# Redesigning a nanobody against a ribosomal-protein-family domain

The target is the ribosomal protein eL8/eL30/eS12/Gadd45 domain-containing protein from Lactobacillaceae.

Target sequence: MTPIQQAEQLLGLARRAGKLTTGEGFVLTAIRDGSAKLVMLASDTAKNTTKTISDKSSFYEVPLSTALTRDQLSNAIGALRSVVAVTDSGFAKKLIKLLT

Starting nanobody, with residues numbered sequentially along the chain rather than by an antibody scheme: QVQLVESGGGLVQAGGSLRLSCAASGRISSNLVFGWFRQAQGKEREFVATINWRIGSTYYTNSVKGRFTISRDDATNTVYLQMNSLKPEDTAIYYCAARDTYVYRGKLREGDVDYWGQGTQVTVSS

This is the structural model for those sequences.
Amino acid sequence: MTPIQQAEQLLGLARRAGKLTTGEGFVLTAIRDGSAKLVMLASDTAKNTTKTISDKSSFYEVPLSTALTRDQLSNAIGALRSVVAVTDSGFAKKLIKLLT
Amino acid sequence: QVQLVESGGGLVQAGGSLRLSCAASGRISSNLVFGWFRQAQGKEREFVATINWRIGSTYYTNSVKGRFTISRDDATNTVYLQMNSLKPEDTAIYYCAARDTYVYRGKLREGDVDYWGQGTQVTVSS
Repeated sequence: MTPIQQAEQLLGLARRAGKLTTGEGFVLTAIRDGSAKLVMLASDTAKNTTKTISDKSSFYEVPLSTALTRDQLSNAIGALRSVVAVTDSGFAKKLIKLLT
Repeated sequence: QVQLVESGGGLVQAGGSLRLSCAASGRISSNLVFGWFRQAQGKEREFVATINWRIGSTYYTNSVKGRFTISRDDATNTVYLQMNSLKPEDTAIYYCAARDTYVYRGKLREGDVDYWGQGTQVTVSS
């Protein structure tokens, strides 16, 4: 199983554990308040959303990954989403290790 | 794999500007993070700035914020560092750096760099 496939499985687990925040507005709030430990931004997200999320993530020094497409991210979490924040430090650390 | 070649260094008066270029060649992945480090004589090499090549996000060390701008040109596979309001303490050898990673953290640690350039000297006189 590739590191990408393992990350997809781990995202599914994080979703079921209630450790994901989804939606651009909610993710931006999580970045600002420190609850976002890792942001997963789909690699094919629209330019405006990509800029907004990536600028905020950079400013608040929240790790950001574009390893998954929208289809991959959506399939992993069972919902149509371009961006999710991982809010649990344990899941985030495992995901970062897989993606680095 | 990836080769990085810096240019644009030189001598400049305090308050002046220089633009450094880093031409990247080889197998350029969309997952590359590019950055600049610098090393003053007798000091450890220190982080200056990074850019995420895919999405264009940038990060700067505090001492250069508002004065330096990192940017990229996808058509020429070139990363730039525009250095304005230069100070004598900016004098250093500047190194282009790249890392192949799926995770962008803003700052890039020296030990995490996969590819280094040869360095270009910047000297800022008072």

Every structure and every binding outcome described here is a computer prediction; nothing has been measured in a laboratory.

1. Predicted summary for R54G/T101I/Y102R, made on the starting design as the first incumbent: a setback. Arg54, in the binder's CDR2 loop, packs against target Ser43 and hydrogen-bonds with Thr66. In CDR3, Thr101 makes only slight contact, while Tyr102 packs on Ile4, Ala67 and Leu99 and pairs with the target through its backbone. The mutant has no reliable modelled pose, so its new contacts are unknown. One plausible reason is that Arg102 brings charge to a largely nonpolar spot. The starting design stays the incumbent.

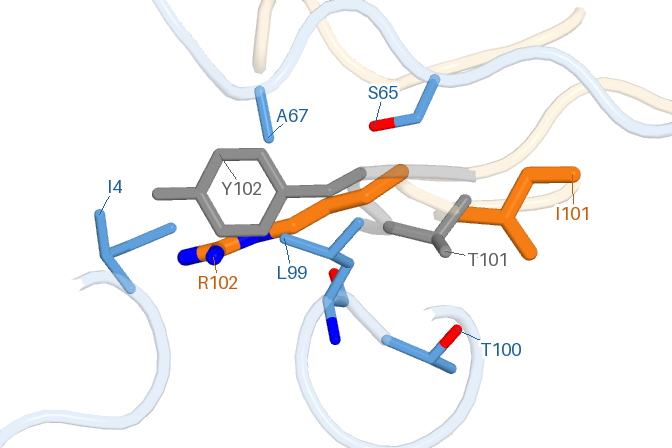
Y102R and T101I near target residues Ile4, Ser65, Ala67, Leu99 and Thr100, with the old side chains in gray, the new ones in orange and the target's residues in blue. Throughout, dashed lines are the polar contacts of just the one model drawn; the discussion ignores those that don't recur across predictions.

2. I55T/S57T/V103P leaves the nanobody a weaker binder, by prediction. In the incumbent, CDR2 residue Ile55 packs on Thr50 and Ser54 of a target helix, and Ser57 hydrogen-bonds with Ser54. Val103, in CDR3, packs on Leu99. The mutant's placement is too uncertain to show what replaces these contacts. Proline may be part of the trouble, since it stiffens the chain between two residues, 102 and 104, that both pair with the target's backbone. The incumbent is unchanged.

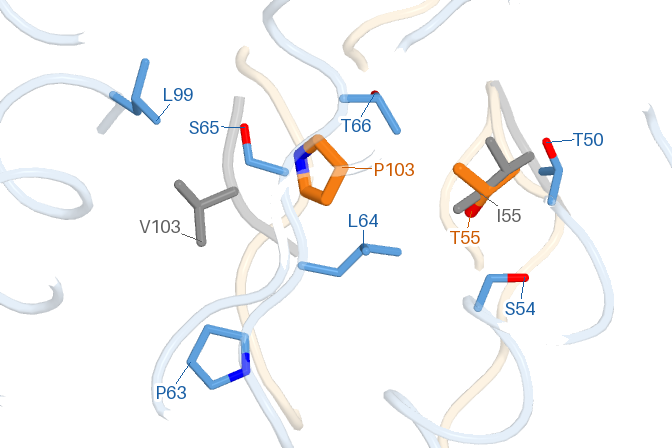
V103P and I55T laid onto the earlier design's pose, with target residues Thr50, Ser54, Pro63, Leu64, Ser65, Thr66 and Leu99.

3. Given S57R/T58S/T101L, the model would expect binding that is diminished. Ser57 and Thr58 are neighbors in CDR2: the first hydrogen-bonds with target Ser54, and the second uses its backbone to hydrogen-bond with Ser58. Thr101 in CDR3 only grazes the target. Again the mutant has no trustworthy pose. The likeliest difficulty is S57R, which puts a long, charged side chain where a small hydroxyl had fitted, though the three swaps can't be separated. The starting design remains the incumbent.

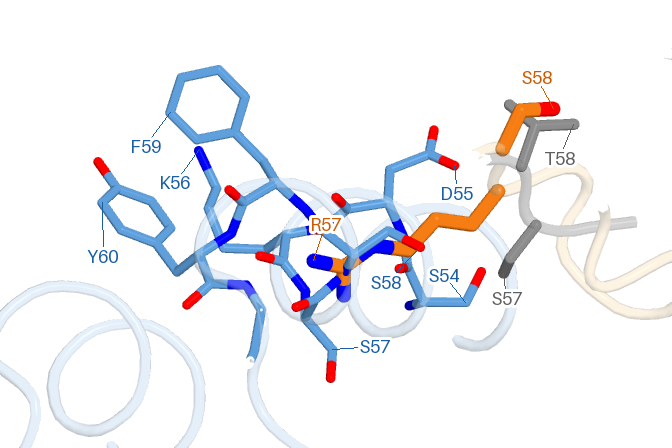
S57R and T58S laid onto the earlier design's pose, with target residues Ser54 to Glu61.

4. Predicted summary for Y59F/R99D/Y104G: a setback. Tyr59 in CDR2 packs on target Glu61 and hydrogen-bonds with it; phenylalanine keeps the ring but drops the hydroxyl. In CDR3, Arg99 brushes Thr100, and Tyr104 pairs backbone to backbone with Leu64. No pose of the mutant can be relied on. Glycine at 104 may loosen the loop just where its backbone needs to be held in place, but the other swaps could matter too. The incumbent holds.

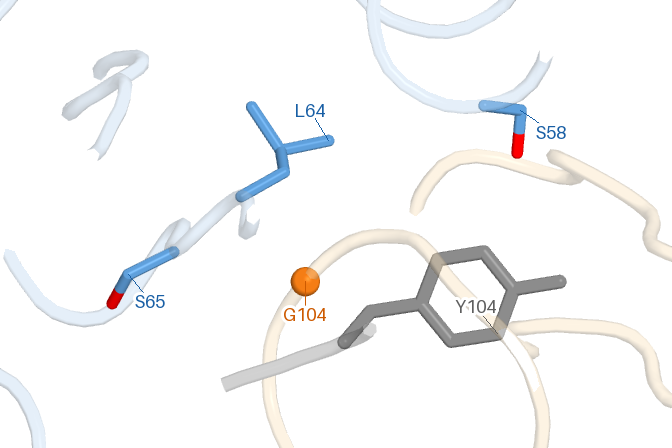
Y104G laid onto the earlier design's pose, with target residues Ser58, Leu64 and Ser65.

5. R54K/Y59V/Y102N leaves the nanobody a far stronger binder, according to the prediction. Lys54 keeps the hydrogen bond with target Thr66 but not the packing on Ser43. Val59 gives up both contacts with Glu61 and merely grazes Ser58. Asn102 loses Ile4, yet it still packs on Ala67 and Leu99, its backbone still bonds with Ser65, and its side chain now hydrogen-bonds to the backbone of Leu99. That compact, polar side chain may suit the spot better than a bulky ring, although the gain belongs to the three swaps together. This mutant becomes the incumbent.

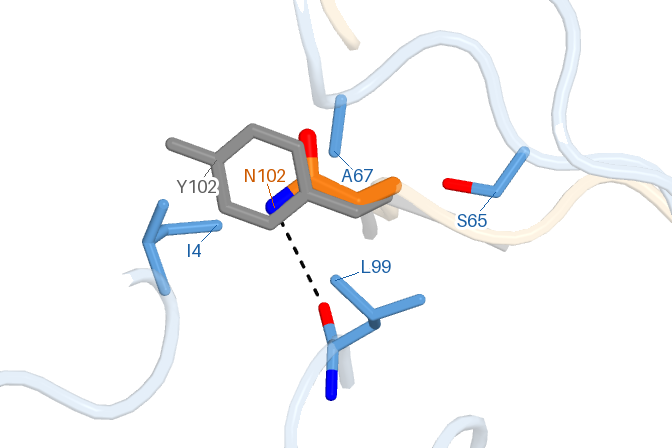
Y102N beside target residues Ile4, Ser65, Ala67 and Leu99.

6. Given W53G/N102S, the model would expect binding that is diminished. Trp53, in CDR2, has no lasting contact with the target before or after its swap. Ser102 keeps both of its hydrogen bonds, to Ser65 and to the backbone of Leu99, but loses the packing on Ala67 and Leu99. Ile55 picks up Ser54, which doesn't rescue the result. Serine is smaller than asparagine and probably fills the space less well, though W53G may also contribute. The incumbent stays.

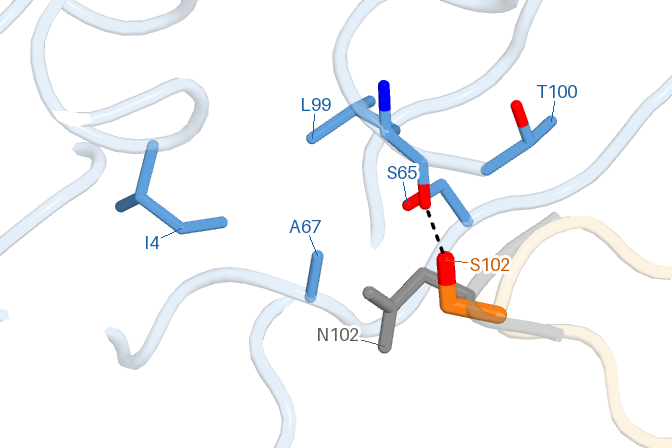
N102S beside target residues Ile4, Ser65, Ala67, Leu99 and Thr100.

7. Predicted summary for N102S/G106P: a large setback. Asn102 contributes the packing and hydrogen bonds described above, whereas Gly106, further along CDR3, only skims target Ser58. This time the model finds no dependable pose, so the contacts can't show whether the serine, the proline or the pairing is to blame. The incumbent from trial 5 carries on.

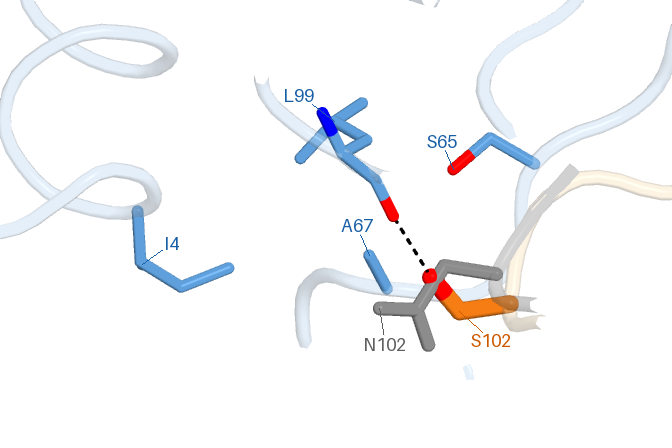
N102S beside target residues Ile4, Ser65, Ala67 and Leu99.

8. V59Y/N102S/L108M leaves the nanobody a weaker binder in the model's estimate. Tyr59 recovers its packing and hydrogen bond with target Glu61. Ser102, however, keeps only the bond to the backbone of Leu99, losing Ser65 and all its packing, and nearby Val103 lets go of Ile96. Residue 108 has no steady contact either way. The losses in CDR3 seem to outweigh the gain in CDR2. The incumbent is unchanged.

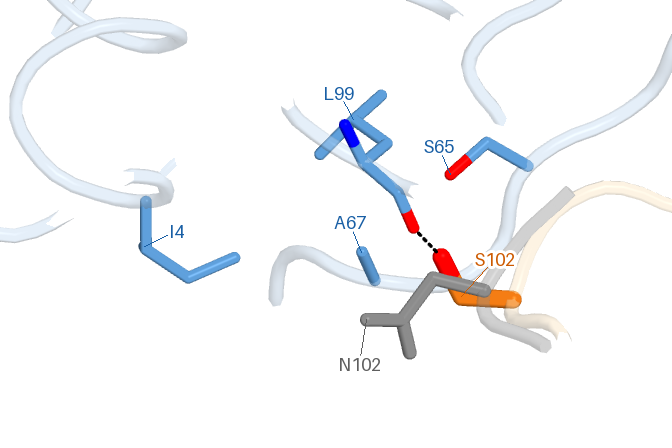
N102S beside target residues Ile4, Ser65, Ala67 and Leu99.

9. Given I55D/V59Q/R105Q, the model would expect binding that is greatly diminished. In the incumbent, Ile55 packs on target Thr66, Val59 just reaches Ser58, and Arg105 in CDR3 packs on Pro63. The mutant yields no pose worth reading. I55D looks the most disruptive swap, because it replaces a greasy side chain used for packing with a charged one, but this is an inference from a triple change. The incumbent stays in place.

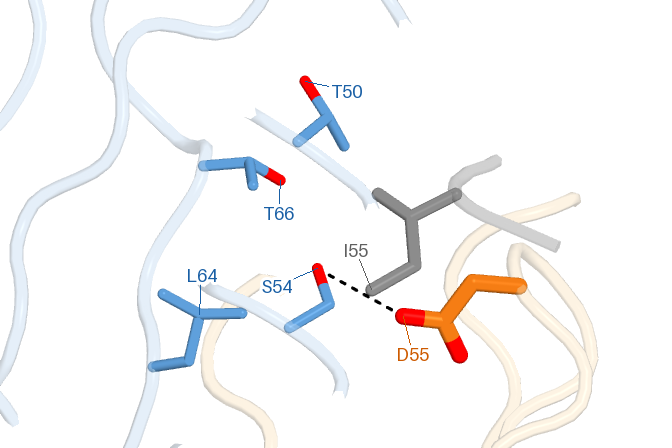
I55D beside target residues Thr50, Ser54, Leu64 and Thr66.

10. Predicted summary for V33I/V59Y/G106P: an improvement. Residue 33, in CDR1, has no steady contact before or after. Tyr59 again packs on and hydrogen-bonds with target Glu61, and Pro106 packs on Ser58 and Glu61 where glycine barely reached. Elsewhere in CDR2, Ile55 gains Lys51 and Ser54, and Ser57 gains a hydrogen bond with Ser54. More side-chain surface at 59 and 106 probably helps, but the swaps came together and share the credit. This mutant is the new incumbent.

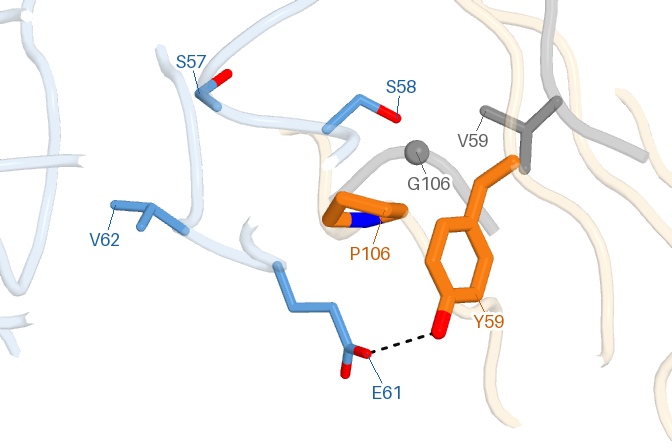
G106P and V59Y beside target residues Ser57, Ser58, Glu61 and Val62.

11. N102S/K107R leaves the nanobody about as good a binder, on the model's reckoning. Ser102 keeps its packing on target Ala67 and its side-chain bond to the backbone of Leu99, while its backbone pairs with Thr66 instead of Ser65. Arg107 touches Glu61 lightly; Lys107 had no steady contact. With the contacts largely preserved or replaced, a near tie is unsurprising. The incumbent is kept.

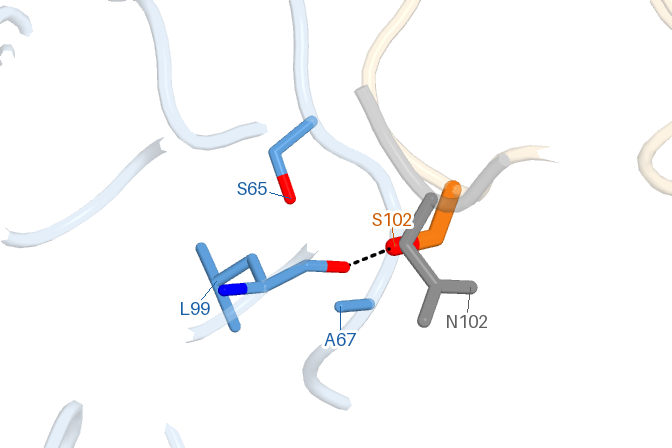
N102S beside target residues Ser65, Ala67 and Leu99.

12. Given V103I/Y104F/P106L, the model would expect binding that is greatly diminished. All three residues lie in CDR3. Val103 packs on target Ile96 and Leu99, Tyr104 pairs with Leu64 through its backbone, and Pro106 packs on Ser58 and Glu61. The swaps look mild, being nonpolar for nonpolar or the loss of one hydroxyl, yet no credible pose emerges. The contacts therefore offer no explanation, and no single swap can be blamed. The incumbent remains.

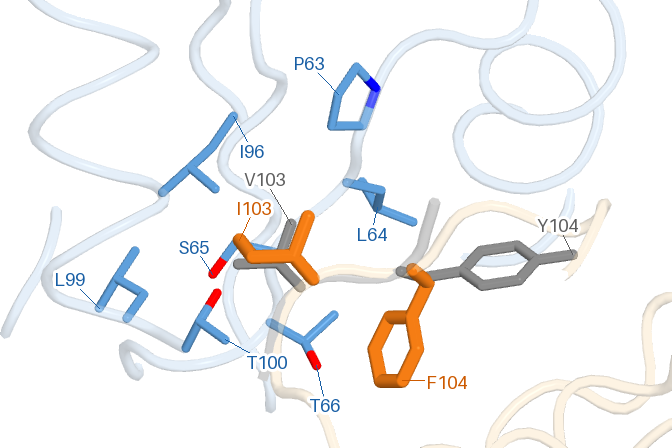
V103I and Y104F beside target residues Pro63, Leu64, Ser65, Thr66, Ile96, Leu99 and Thr100.

13. Predicted summary for S57T/N102I: a large setback. Ser57 now hydrogen-bonds with both Ser54 and Asp55 of the target, and Asn102 bonds to Ser65 and Leu99 while packing on Ala67. The mutant's pose is too unsure to compare. Isoleucine can't make the side-chain hydrogen bond that asparagine offers the backbone of Leu99, which may explain part of the loss; S57T may add to it. The incumbent stands.

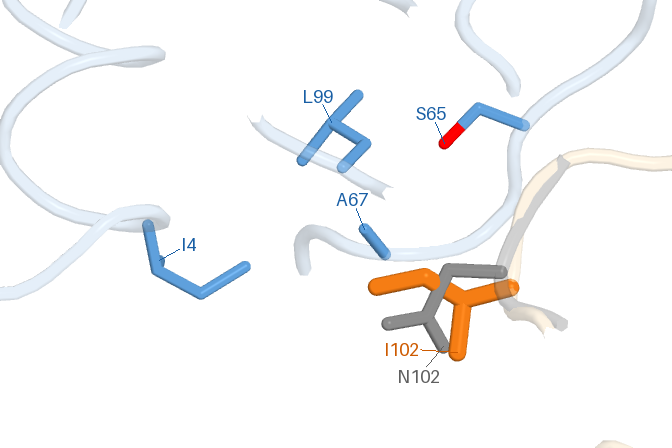
N102I beside target residues Ile4, Ser65, Ala67 and Leu99.

14. R105H leaves the nanobody a stronger binder, again by prediction. Being a lone swap, it earns the credit itself. Arg105 packs on target Pro63, in a loop; His105 packs there and also on Ile96, in a helix. A compact aromatic ring probably suits this nonpolar pair better than a long, charged chain. The mutant becomes the incumbent.

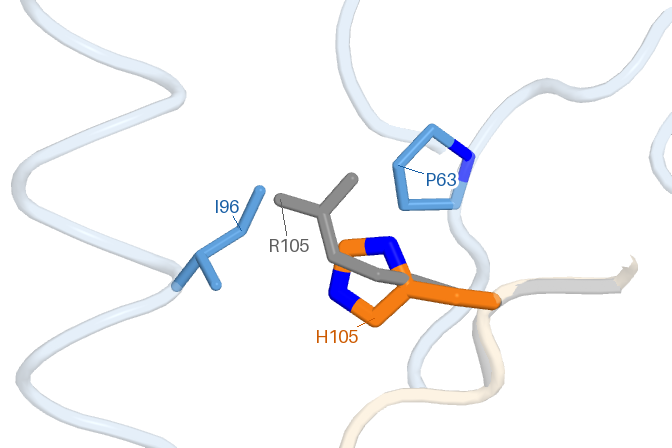
R105H beside target residues Pro63 and Ile96.

15. Given Y59P/Y104M, the model would expect binding that is greatly diminished. Tyr59 supplies the packing and hydrogen bond at target Glu61, and Tyr104 pairs with the backbone of Leu64. The mutant can't be placed with any confidence. Proline has neither the ring nor the hydroxyl that tyrosine uses at Glu61, a likely part of the problem, though Y104M can't be excluded. The incumbent is retained.

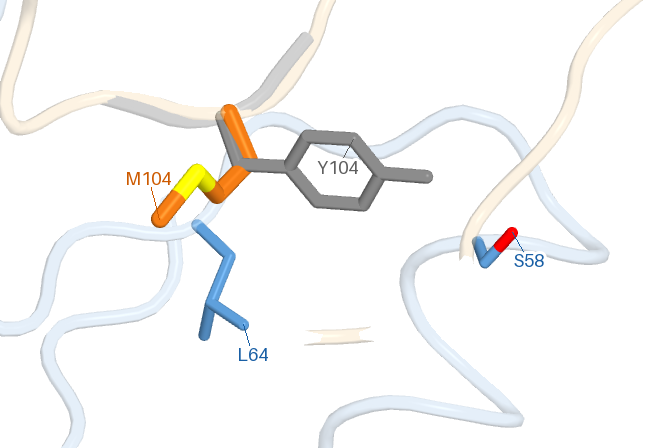
Y104M beside target residues Ser58 and Leu64.

16. Predicted summary for T58D/D100E: an improvement. Residue 58 keeps the same backbone hydrogen bond with target Ser58, whichever side chain it carries. Residue 100, in CDR3, has no steady contact before or after. The one noted change is a loss, as Asn102 stops packing on Leu99. The contacts don't explain this gain, and the two swaps can't be told apart. The mutant is the new incumbent.

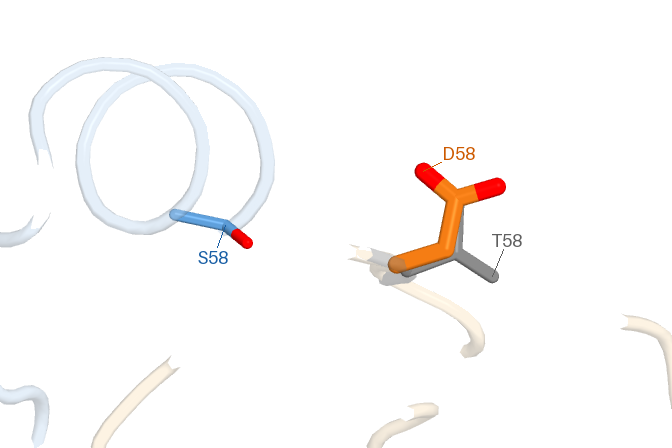
T58D beside target residue Ser58.

17. N102S/H105R/K107R leaves the nanobody a weaker binder, the model predicts. Ser102 holds on to the backbone of Leu99 but loses the bond to Ser65 and the packing on Ala67. Arg105 packs on Pro63 without Ile96, and residue 107 stays out of steady contact. The smaller serine and the return of arginine could both contribute. The incumbent doesn't change.

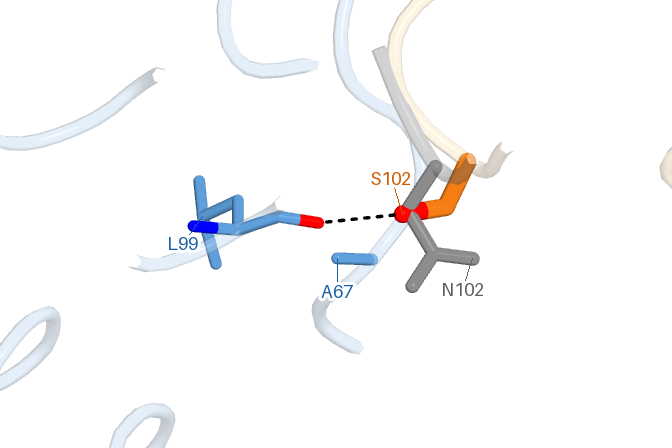
N102S beside target residues Ala67 and Leu99.

18. Given S29T/N102S/H105R, the model would expect binding that is diminished. Residue 29, in CDR1, has no steady target contact in either form. Arg105 this time packs on both Pro63 and Ile96, just as histidine does, so lost contact there is not the answer. Ser102 again keeps only its bond to the backbone of Leu99, and its smaller size is the likelier weakness. The incumbent survives.

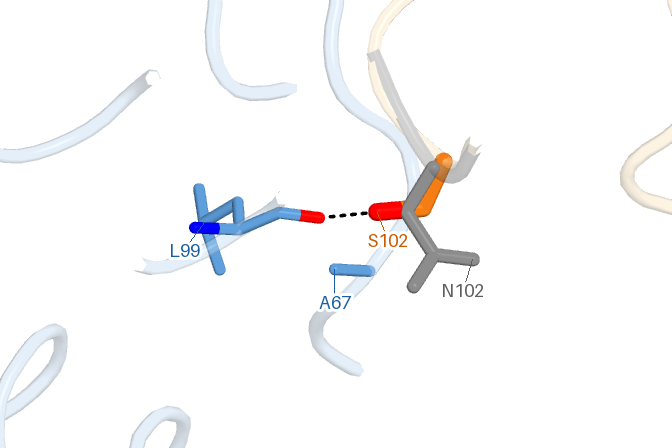
N102S beside target residues Ala67 and Leu99.

The overall best is therefore the mutant from trial 16, which carries V33I/R54K/T58D/D100E/Y102N/R105H/G106P relative to the start and is predicted to bind far more strongly.

Final sequence: QVQLVESGGGLVQAGGSLRLSCAASGRISSNLIFGWFRQAQGKEREFVATINWKIGSDYYTNSVKGRFTISRDDATNTVYLQMNSLKPEDTAIYYCAARETNVYHPKLREGDVDYWGQGTQVTVSS

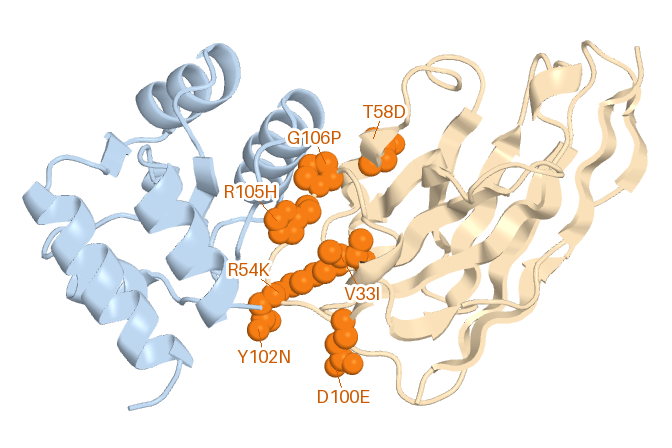
The whole final complex, with the target in pale blue, the binder in pale orange and the side chains that differ from the start as orange spheres.

## What this target wants from a binder

The predictions favor a binder that works with two loops. In CDR2, they favor a nonpolar side chain at 55, where isoleucine packs on Thr50, Lys51 and Ser54 of the target, and a small hydroxyl at 57, where serine bonds with Ser54 and Asp55. Swaps to threonine or a charged residue at either position appear only in losing combinations. Position 58 contributes through its backbone, and aspartate is accepted there. Tyrosine is the best-supported choice at 59, facing Glu61, although valine was part of one large gain.

In CDR3, asparagine suits 102: it is compact, packs on Ala67 and bonds with Ser65 and the backbone of Leu99. Serine there never improved a design and tied only once, always alongside other swaps. Valine at 103 packs on Ile96 and Leu99, and tyrosine at 104 pairs with Leu64; every replacement tried at either position belonged to a losing mutant. Histidine at 105, against Pro63 and Ile96, has the clearest support because it was tested alone. Proline at 106 can pack on Ser58 and Glu61, though it also appeared in one failure alongside serine at 102.

The predictions advise against charge at 55 or 102, bulk at 57, and changes to the CDR3 backbone around 103 and 104. Most of these warnings come from combined swaps, so they are best treated as leads to test one at a time.